The target was a Clp protease N-terminal domain-containing protein from Actinomadura, possibly a single domain of the full protein.

Target sequence: MMTLASFDPSARHALIRAGLLTEGPTLGTRPLLHALLEDGPIAGLDLTPDFAGRSQRDLLATLGIDVDDVHRRASEATSLRLDDPSLWRLRRSPFLPLRVTLTGPGTQVTLNEAARKTLEVALWAARRRGHPSASREDLLWGLLADRGNKAVQILRSRNIDLRTLWTALGAA

The site lay on helices and loops near the target's C-terminus. It combined a nonpolar surface (V121, W124, W141, L144, A145 and W166) with charged residues, including K117, R128, D146, R147 and R163. The binder was a 78-residue miniprotein.

Starting binder sequence: MSEEELKGMIELLDALADSPGITESEKSSIEELKEAFKSSDKPITESDLPPFVLYKADKNGYELYQPAPGEGLAVRKR

Folding the sequences together gives this model.
């Protein structure tokens, strides 16, 4: 079910942070990837070695992400308690089933097709693995379900081997 | 990997290449997978398959299963 309760606390936090980091009406995979990387290693994988010699800031900036502005906005949102999960809602439209929205204090965004697919695949993966809710690892695995989205382009531009990554996520 | 297991996997991949909503990037990935599987004697494991293959196979009514312990994945349509 496409609700925040279907995601575990860490995945919920990443979704909310992605929403807070989105500047327009549409939530895509770039802010989602940023939020997933913000909380450190996933499934025992430390993606930091894959960025060694370059800062995470440089990686994201290459694809148009202003890391300093994103960090500032995220810090401000935390101090105002805007990331409180009880203030947020993820909902699939009952009339337009491809329309999924994330709403919270000062935020109302629609997931684009790639972000929606990421969440759908993550929920499917959690069920398939017998987990009661989707994790950060499931979200990243779901992100890899579409070779053409912006987040995957970022990973490939940094020479991250996607096969190695999804293999490690599957083994977790 | 048996000739039947390879044939089933190739048929699945061909069906997914024709499935609704498949992208050109995904079609390219399917062709690479088919070449890799045809040129290898190793059993196919779940981790050899990209996430979109596992997801689309399920959505298109296919089941991936291990016929016996130590064997690779086989394919059947539900």
């Amino acid at each position: 079910m496409m609700t925040l309760a279907s995601f575990d606390p860490s995945a919920r936090h990443a979704l909310i942070r992605a929403g807070l980091l989105t500047e327009g009406p549409t939530l895509g995979t770039r802010p989602l990837l940023h939020a997933l990387l913000e909380d450190g290693p996933i499934a025992g994988l430390d993606l930091t070695p894959d960025f060694a010699g370059r800062s995470q800031r440089d990686l994201l900036a290459t694809l148009g992400i202003d890391v300093d502005d994103v960090h500032r906005r995220a810090s401000e949102a935390t101090s105002l308690r805007l990331d409180d999960p009880s203030l947020w809602r993820l909902r699939r439209s009952p009339f337009l089933p491809l329309r999924v929205t994330l709403t919270g204090p000062g935020t109302q965004v629609t997931l684009n097709e790639a972000a929606r697919k990421t969440l759908e695949v993550a929920l499917w993966a959690a069920r398939r693995r017998g987990h009661p809710s989707a994790s950060r690892e499931d979200l990243l695995w779901g992100l890899l379900a579409d070779r053409g989205n912006k987040a995957v382009q970022i990973l490939r531009s940094r020479n991250i081997d996607l096969r190695t990554l999804w293999t490690a996520l599957g083994a977790a | 990997m048996s000739e039947e297991e390879l044939k089933g996997m190739i048929e699945l991949l061909d069906a997914l290449a024709d499935s609704p909503g498949i992208t050109e990037s995904e079609k390219s990935s399917i062709e690479e997978l088919k070449e890799a599987f045809k040129s290898s004697d190793k059993p196919i494991t779940e981790s050899d398959l990209p996430p979109f293959v596992l997801y689309k196979a399920d959505k298109n009514g296919y089941e991936l299963y291990q016929p016996a312990p130590g064997e690779g994945l086989a394919v059947r349509k539900r």

All structures were modeled, so every effect on binding is a prediction rather than a measurement. Each mutant was built from and compared with the reference, the best design at that point.

## Mutant 1

L16I/S29W/K38A was predicted to stabilize the complex and became the reference. In binder helix 2, S29 had lain against target R147; W29 kept that contact and also reached W166. An indole offers a broad face to both arginine and aromatic side chains, making S29W the likeliest contributor, although it was not tested alone. Positions 16 and 38 had no persistent target contact before or after. Elsewhere, binder E32 gained a salt bridge to R147, and binder E26 and K56 no longer sat near like charges.

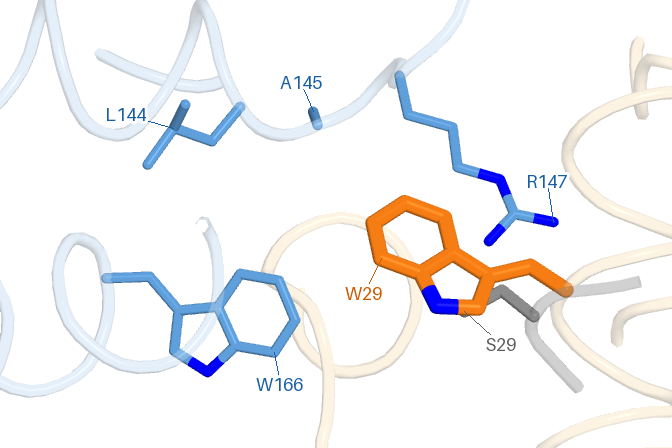
S29W beside target R147 and W166, with the old side chain in gray, the new one in orange and target residues in blue. Throughout, dashed lines are the polar contacts of just the one model drawn; a bond that most other predictions lack is treated as absent in the text.

## Mutant 2

S47H/P50H/K59I was predicted to destabilize the complex greatly and was discarded. In the binder loop before helix 3, S47 had made backbone hydrogen bonds to target R163 and W166, and P50 had rested on W166. K59 only grazed target W124. The mutant could not be placed reliably, perhaps because the histidines crowded a closely fitted loop.

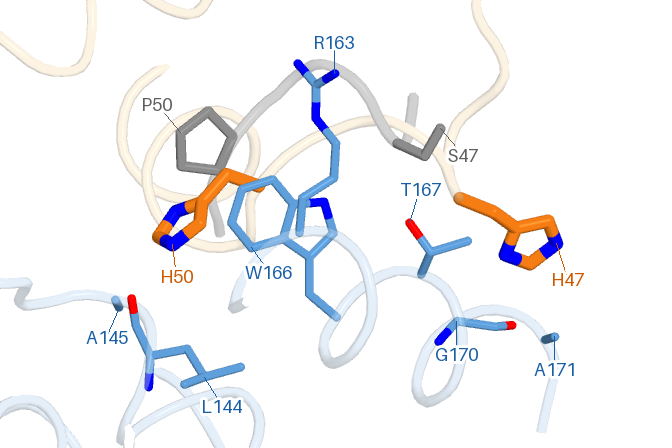
S47H and P50H near target R163, W166 and T167.

## Mutant 3

For P51S/L54Q/Y55F, the prediction was severe destabilization, and the reference stood. These helix 3 residues had covered the target's nonpolar surface: P51 met W141, L144, A145 and W166, L54 met W124 and W141, and Y55 met V121 and W124. No dependable binding geometry emerged. Polar serine and glutamine probably suited this surface poorly, and the effect of removing the tyrosine hydroxyl could not be separated from theirs.

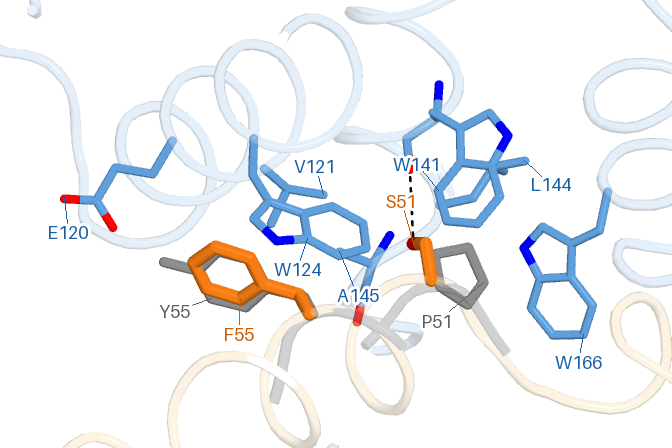
P51S and Y55F with target V121, W124, W141 and W166.

## Mutant 4

E35A/L54F was predicted to destabilize the complex and was not kept. Binder L54 had touched both target W124 and W141, whereas F54 touched only W124. Position 35 in helix 2 made no lasting target contact in either form. The lost W141 contact may have mattered, but so might an indirect effect of E35A.

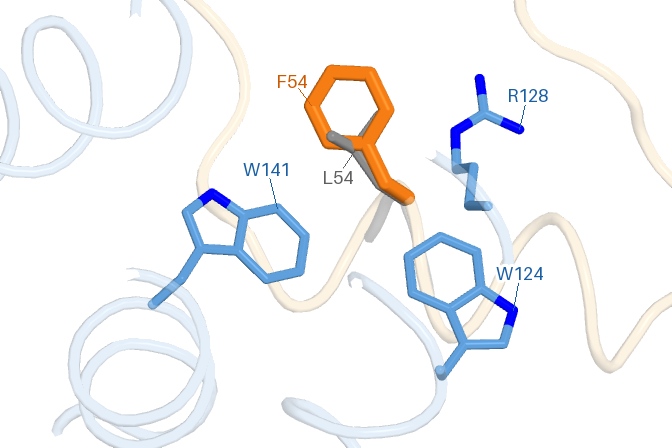
L54F near target W124, R128 and W141.

## Mutant 5

Strong destabilization was predicted for E32H/P50K/F52H, which was dropped. The swaps removed the binder acid that paired with target R147, the proline on W166 and the phenylalanine on A145. The mutant's position was uncertain, plausibly because it had lost a charge pair and brought polar groups to nonpolar contacts.

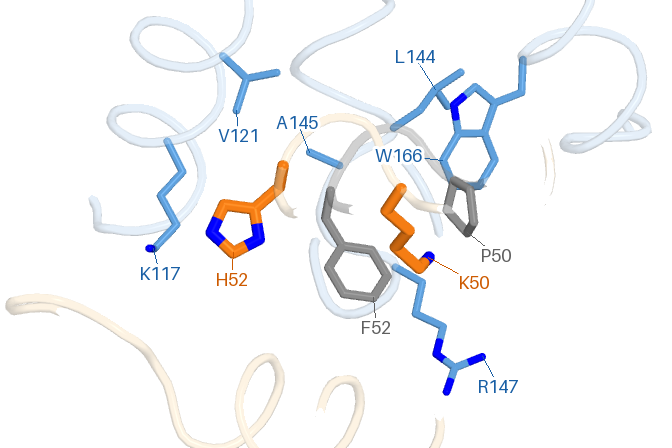
P50K and F52H near target A145, R147 and W166.

## Mutant 6

Y55I/D58W was also predicted to destabilize the complex sharply and was set aside. Both helix 3 residues had lain against target W124, with D58 hydrogen-bonding to it as well. No reliable arrangement was found. Isoleucine lacks the tyrosine's flat ring and tryptophan cannot accept a hydrogen bond as aspartate does, so either swap could have disturbed the fit.

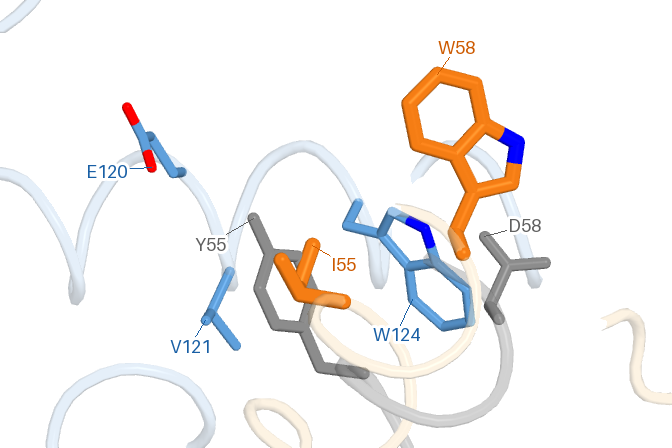
Y55I and D58W near target E120, V121 and W124.

## Mutant 7

With E26N/E32M/E46G, predicted stability fell steeply, leaving the reference unchanged. The binder glutamates had formed salt bridges with target K117, R147 and R128, respectively. The mutant could not be positioned with confidence. Removing these charge pairs together may have been too costly, though no single one was shown to be essential.

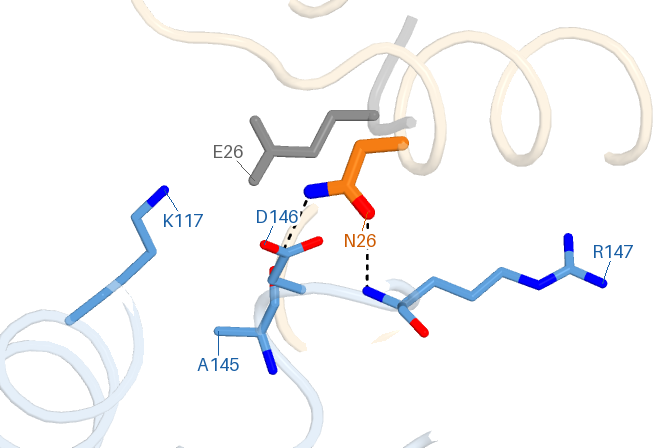
E26N near target K117, A145, D146 and R147.

## Mutant 8

S47D/P50A was predicted to destabilize the complex substantially and was rejected. Binder D47 made backbone hydrogen bonds to target W166 and T167, where S47 had bonded to R163 and W166, and it also touched G170. A50 still met W166. Elsewhere, binder P51 lost target A145, and binder E26 again approached the like-charged target D146. These modest changes did not fully explain so large an effect; the loop may have depended on proline's rigidity.

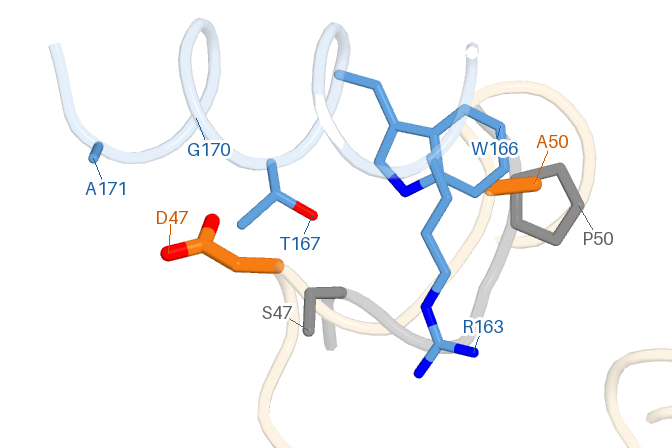
S47D and P50A beside target R163, W166, T167 and G170.

## Mutant 9

D48E/L49H/F52R gave a large predicted destabilization and was not retained. Binder D48 had paired with target R163, L49 had brushed W166, and F52 had covered A145. The mutant had no trustworthy placement. Arginine seemed the poorest match, since it brought a charge to a small nonpolar contact on an already basic site.

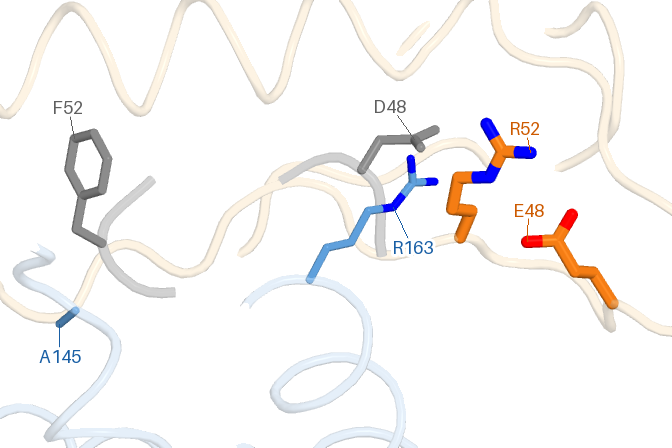
D48E and F52R near target A145 and R163, with the mutant overlaid on the reference pose.

## Mutant 10

E26Q/L54F was predicted to stabilize the complex and replaced the reference. Binder Q26 gave up the salt bridge to target K117, but hydrogen-bonded to the A145 backbone and lay against D146. A neutral amide can donate a hydrogen bond and approach an acid without repulsion. Nearby, binder T23 gained a hydrogen bond to D146, and binder G21 a backbone hydrogen bond to K117.

F54 contacted both target W124 and W141, as leucine had. Because L54F also appeared in the less favorable mutant 4, its value evidently depended on the accompanying swap, or it contributed little itself.

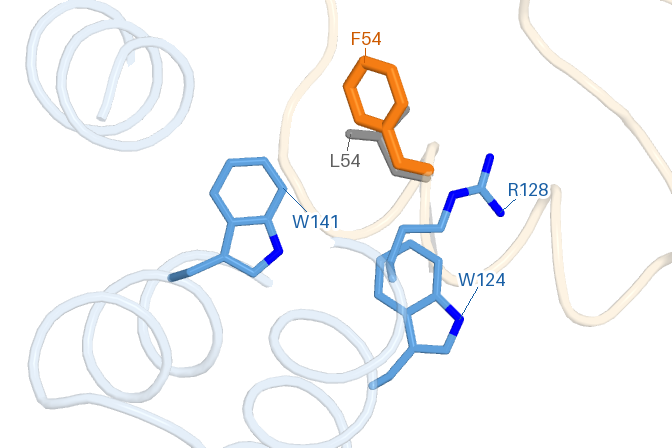
L54F beside target W124, R128 and W141.

## Mutant 11

E32Q/P51Y/D58E was predicted to destabilize the complex severely, so mutant 10 remained the reference. The swaps neutralized the binder's partner for target R147, enlarged the proline nestled among W141, L144, A145 and W166, and lengthened the acid bonded to W124. The binding geometry was unresolved. Tyrosine may have been too large for the proline's niche.

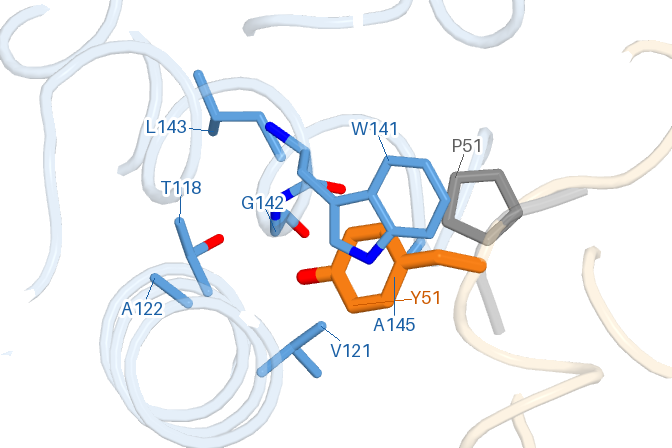
P51Y near target V121, W141 and A145, with the mutant overlaid on the reference pose.

## Mutant 12

Stabilization was predicted for S28E/K56F, and both swaps were carried forward. Binder position 28 in helix 2 only grazed target R147 before and after, and position 56 in helix 3 had no persistent target contact. Binder S47 lost its hydrogen bond to target R163, and binder K59 came near the like-charged target R127. The contacts did not explain the gain, although a more negative binder may have suited the basic site.

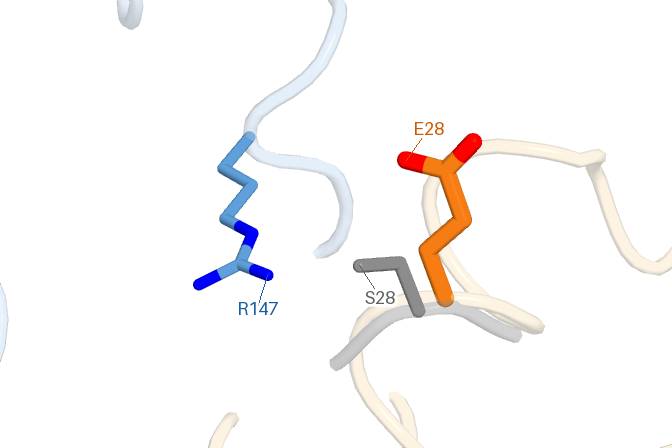
S28E near target R147.

## Mutant 13

E28D/R78M was predicted to leave the stability of the complex essentially unchanged, and the reference was kept. Binder D28 skimmed target R147 as E28 had. At the binder's C-terminus, M78 removed a positive charge near target R128 and made no lasting contact. Both positions appeared peripheral.

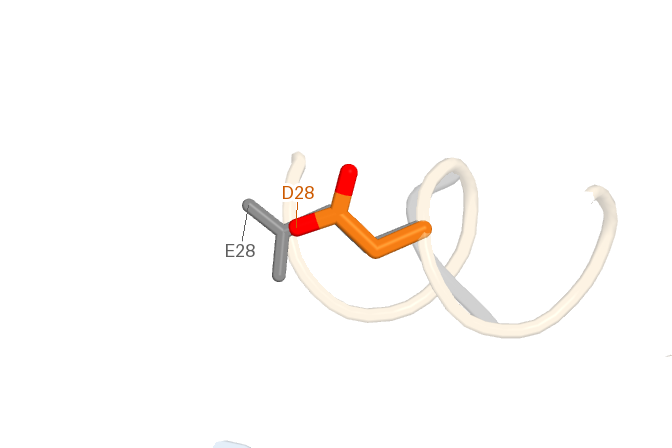
E28D, with no target residue close enough to be drawn.

## Mutant 14

S25T/D48E/P51A was predicted to destabilize the complex heavily and was discarded. Binder S25 in helix 2 had hydrogen-bonded to target D146 and the G148 backbone, D48 had paired with R163, and P51 had filled the niche beside W141. No convincing placement remained. With serine, tyrosine and now alanine all appearing in much poorer mutants, position 51 seemed to need proline's shape, though it was never changed alone.

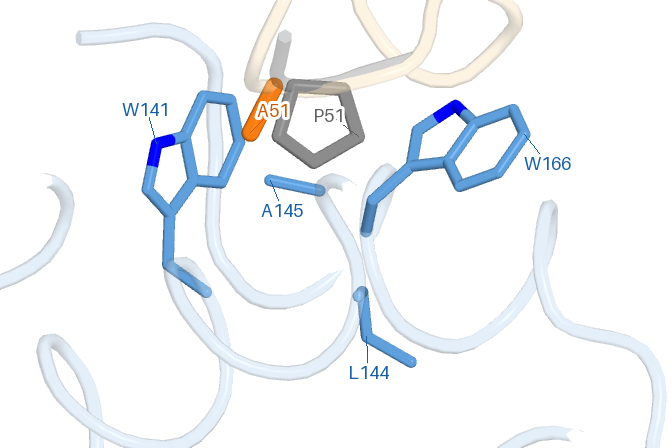
P51A near target W141, L144, A145 and W166, with the mutant overlaid on the reference pose.

## Mutant 15

The prediction for E46L/D48E was destabilization, and it was not adopted. Binder E46, which by then rested on target A171, became a leucine that only brushed W166. E48 kept the salt bridge to target R163, and binder S47 gained contact with that arginine. Glutamate could therefore preserve the charge pair, suggesting that D48E alone did not account for the larger losses in mutants 9 and 14.

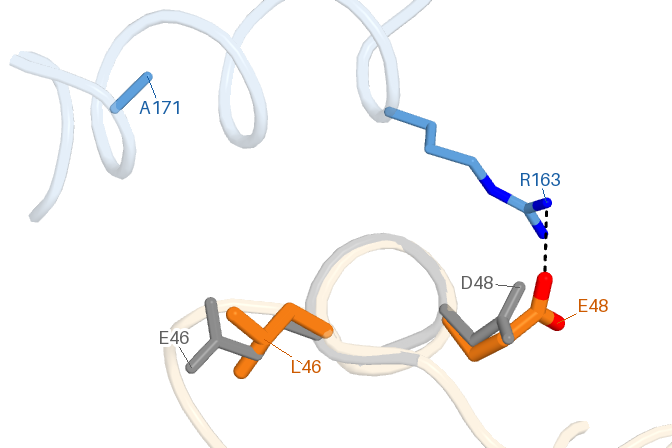
E46L and D48E near target R163 and A171.

## Mutant 16

T23Y/W29D/F52L was predicted to destabilize the complex markedly and was dropped. Binder T23, in the loop before helix 2, had touched target K117 and hydrogen-bonded to D146. W29 had spanned target D146, R147 and W166, and F52 had covered A145. The mutant could not be placed reliably. Aspartate at 29 probably hurt by removing a broad ring and putting a negative charge near D146.

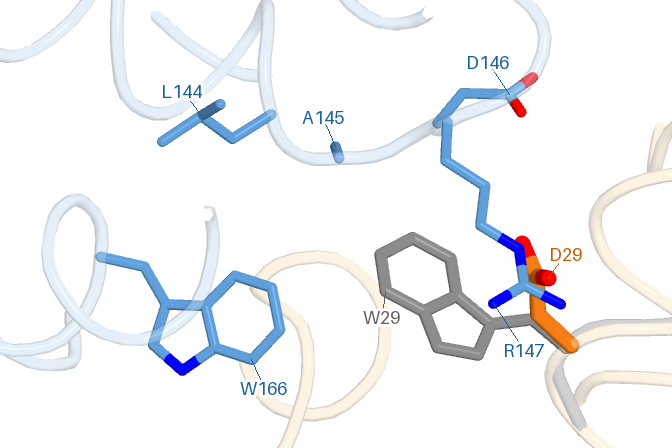
W29D near target D146, R147 and W166, with the mutant overlaid on the reference pose.

## Mutant 17

E32R/P50N/F52L likewise brought a large predicted destabilization and was rejected. The swaps reversed the binder charge facing target R147, made the residue on W166 polar and shrank the one on A145. No reliable geometry was obtained. Repulsion from R147 was a plausible cause, but the other swaps may have contributed.

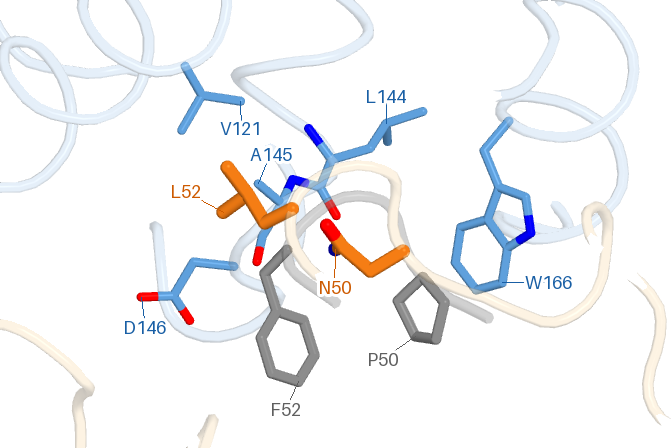
P50N and F52L near target A145 and W166, with the mutant overlaid on the reference pose.

## Final design

Mutant 12 was the best overall, carrying L16I/E26Q/S28E/S29W/K38A/L54F/K56F. Its interface was modeled with confidence, and its complex was predicted to be far more stable than that of the starting design.

Final binder sequence: MSEEELKGMIELLDAIADSPGITESQKEWIEELKEAFASSDKPITESDLPPFVFYFADKNGYELYQPAPGEGLAVRKR

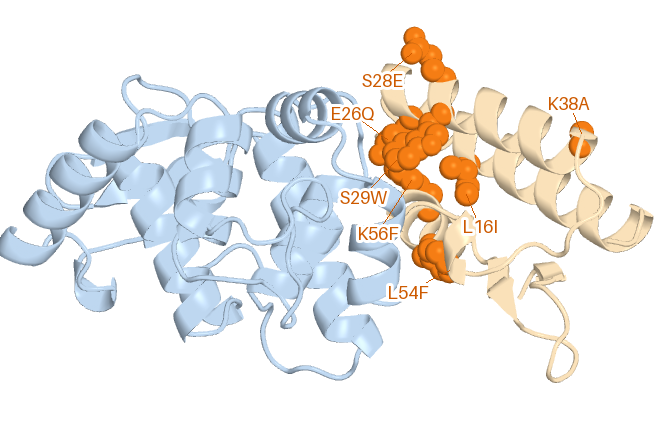
The final complex, with the target in pale blue, the binder in pale orange and side chains that differ from the start as orange spheres.

## What the predictions favored

The predictions favored a nonpolar binder core: prolines at 50 and 51 against target W166 and W141, F52 on A145, leucine or phenylalanine at 54 spanning W124 and W141, and Y55 on V121 and W124. A large aromatic at binder position 29 extended this packing across target R147 and W166.

Around the core, they favored acids at binder positions 32, 48 and 58, facing target R147, R163 and R128, with D58 also bonding to W124. Near target D146, they favored neutral hydrogen-bond donors, namely binder T23, S25 and Q26. A small serine at binder position 47 suited the loop's approach to target W166 and T167.

The changes to avoid were replacing either proline, putting polar or charged groups into the core, removing several salt bridges at once and placing like charges opposite target D146 or R147. Because every mutant combined swaps, these position-by-position preferences remained inferences.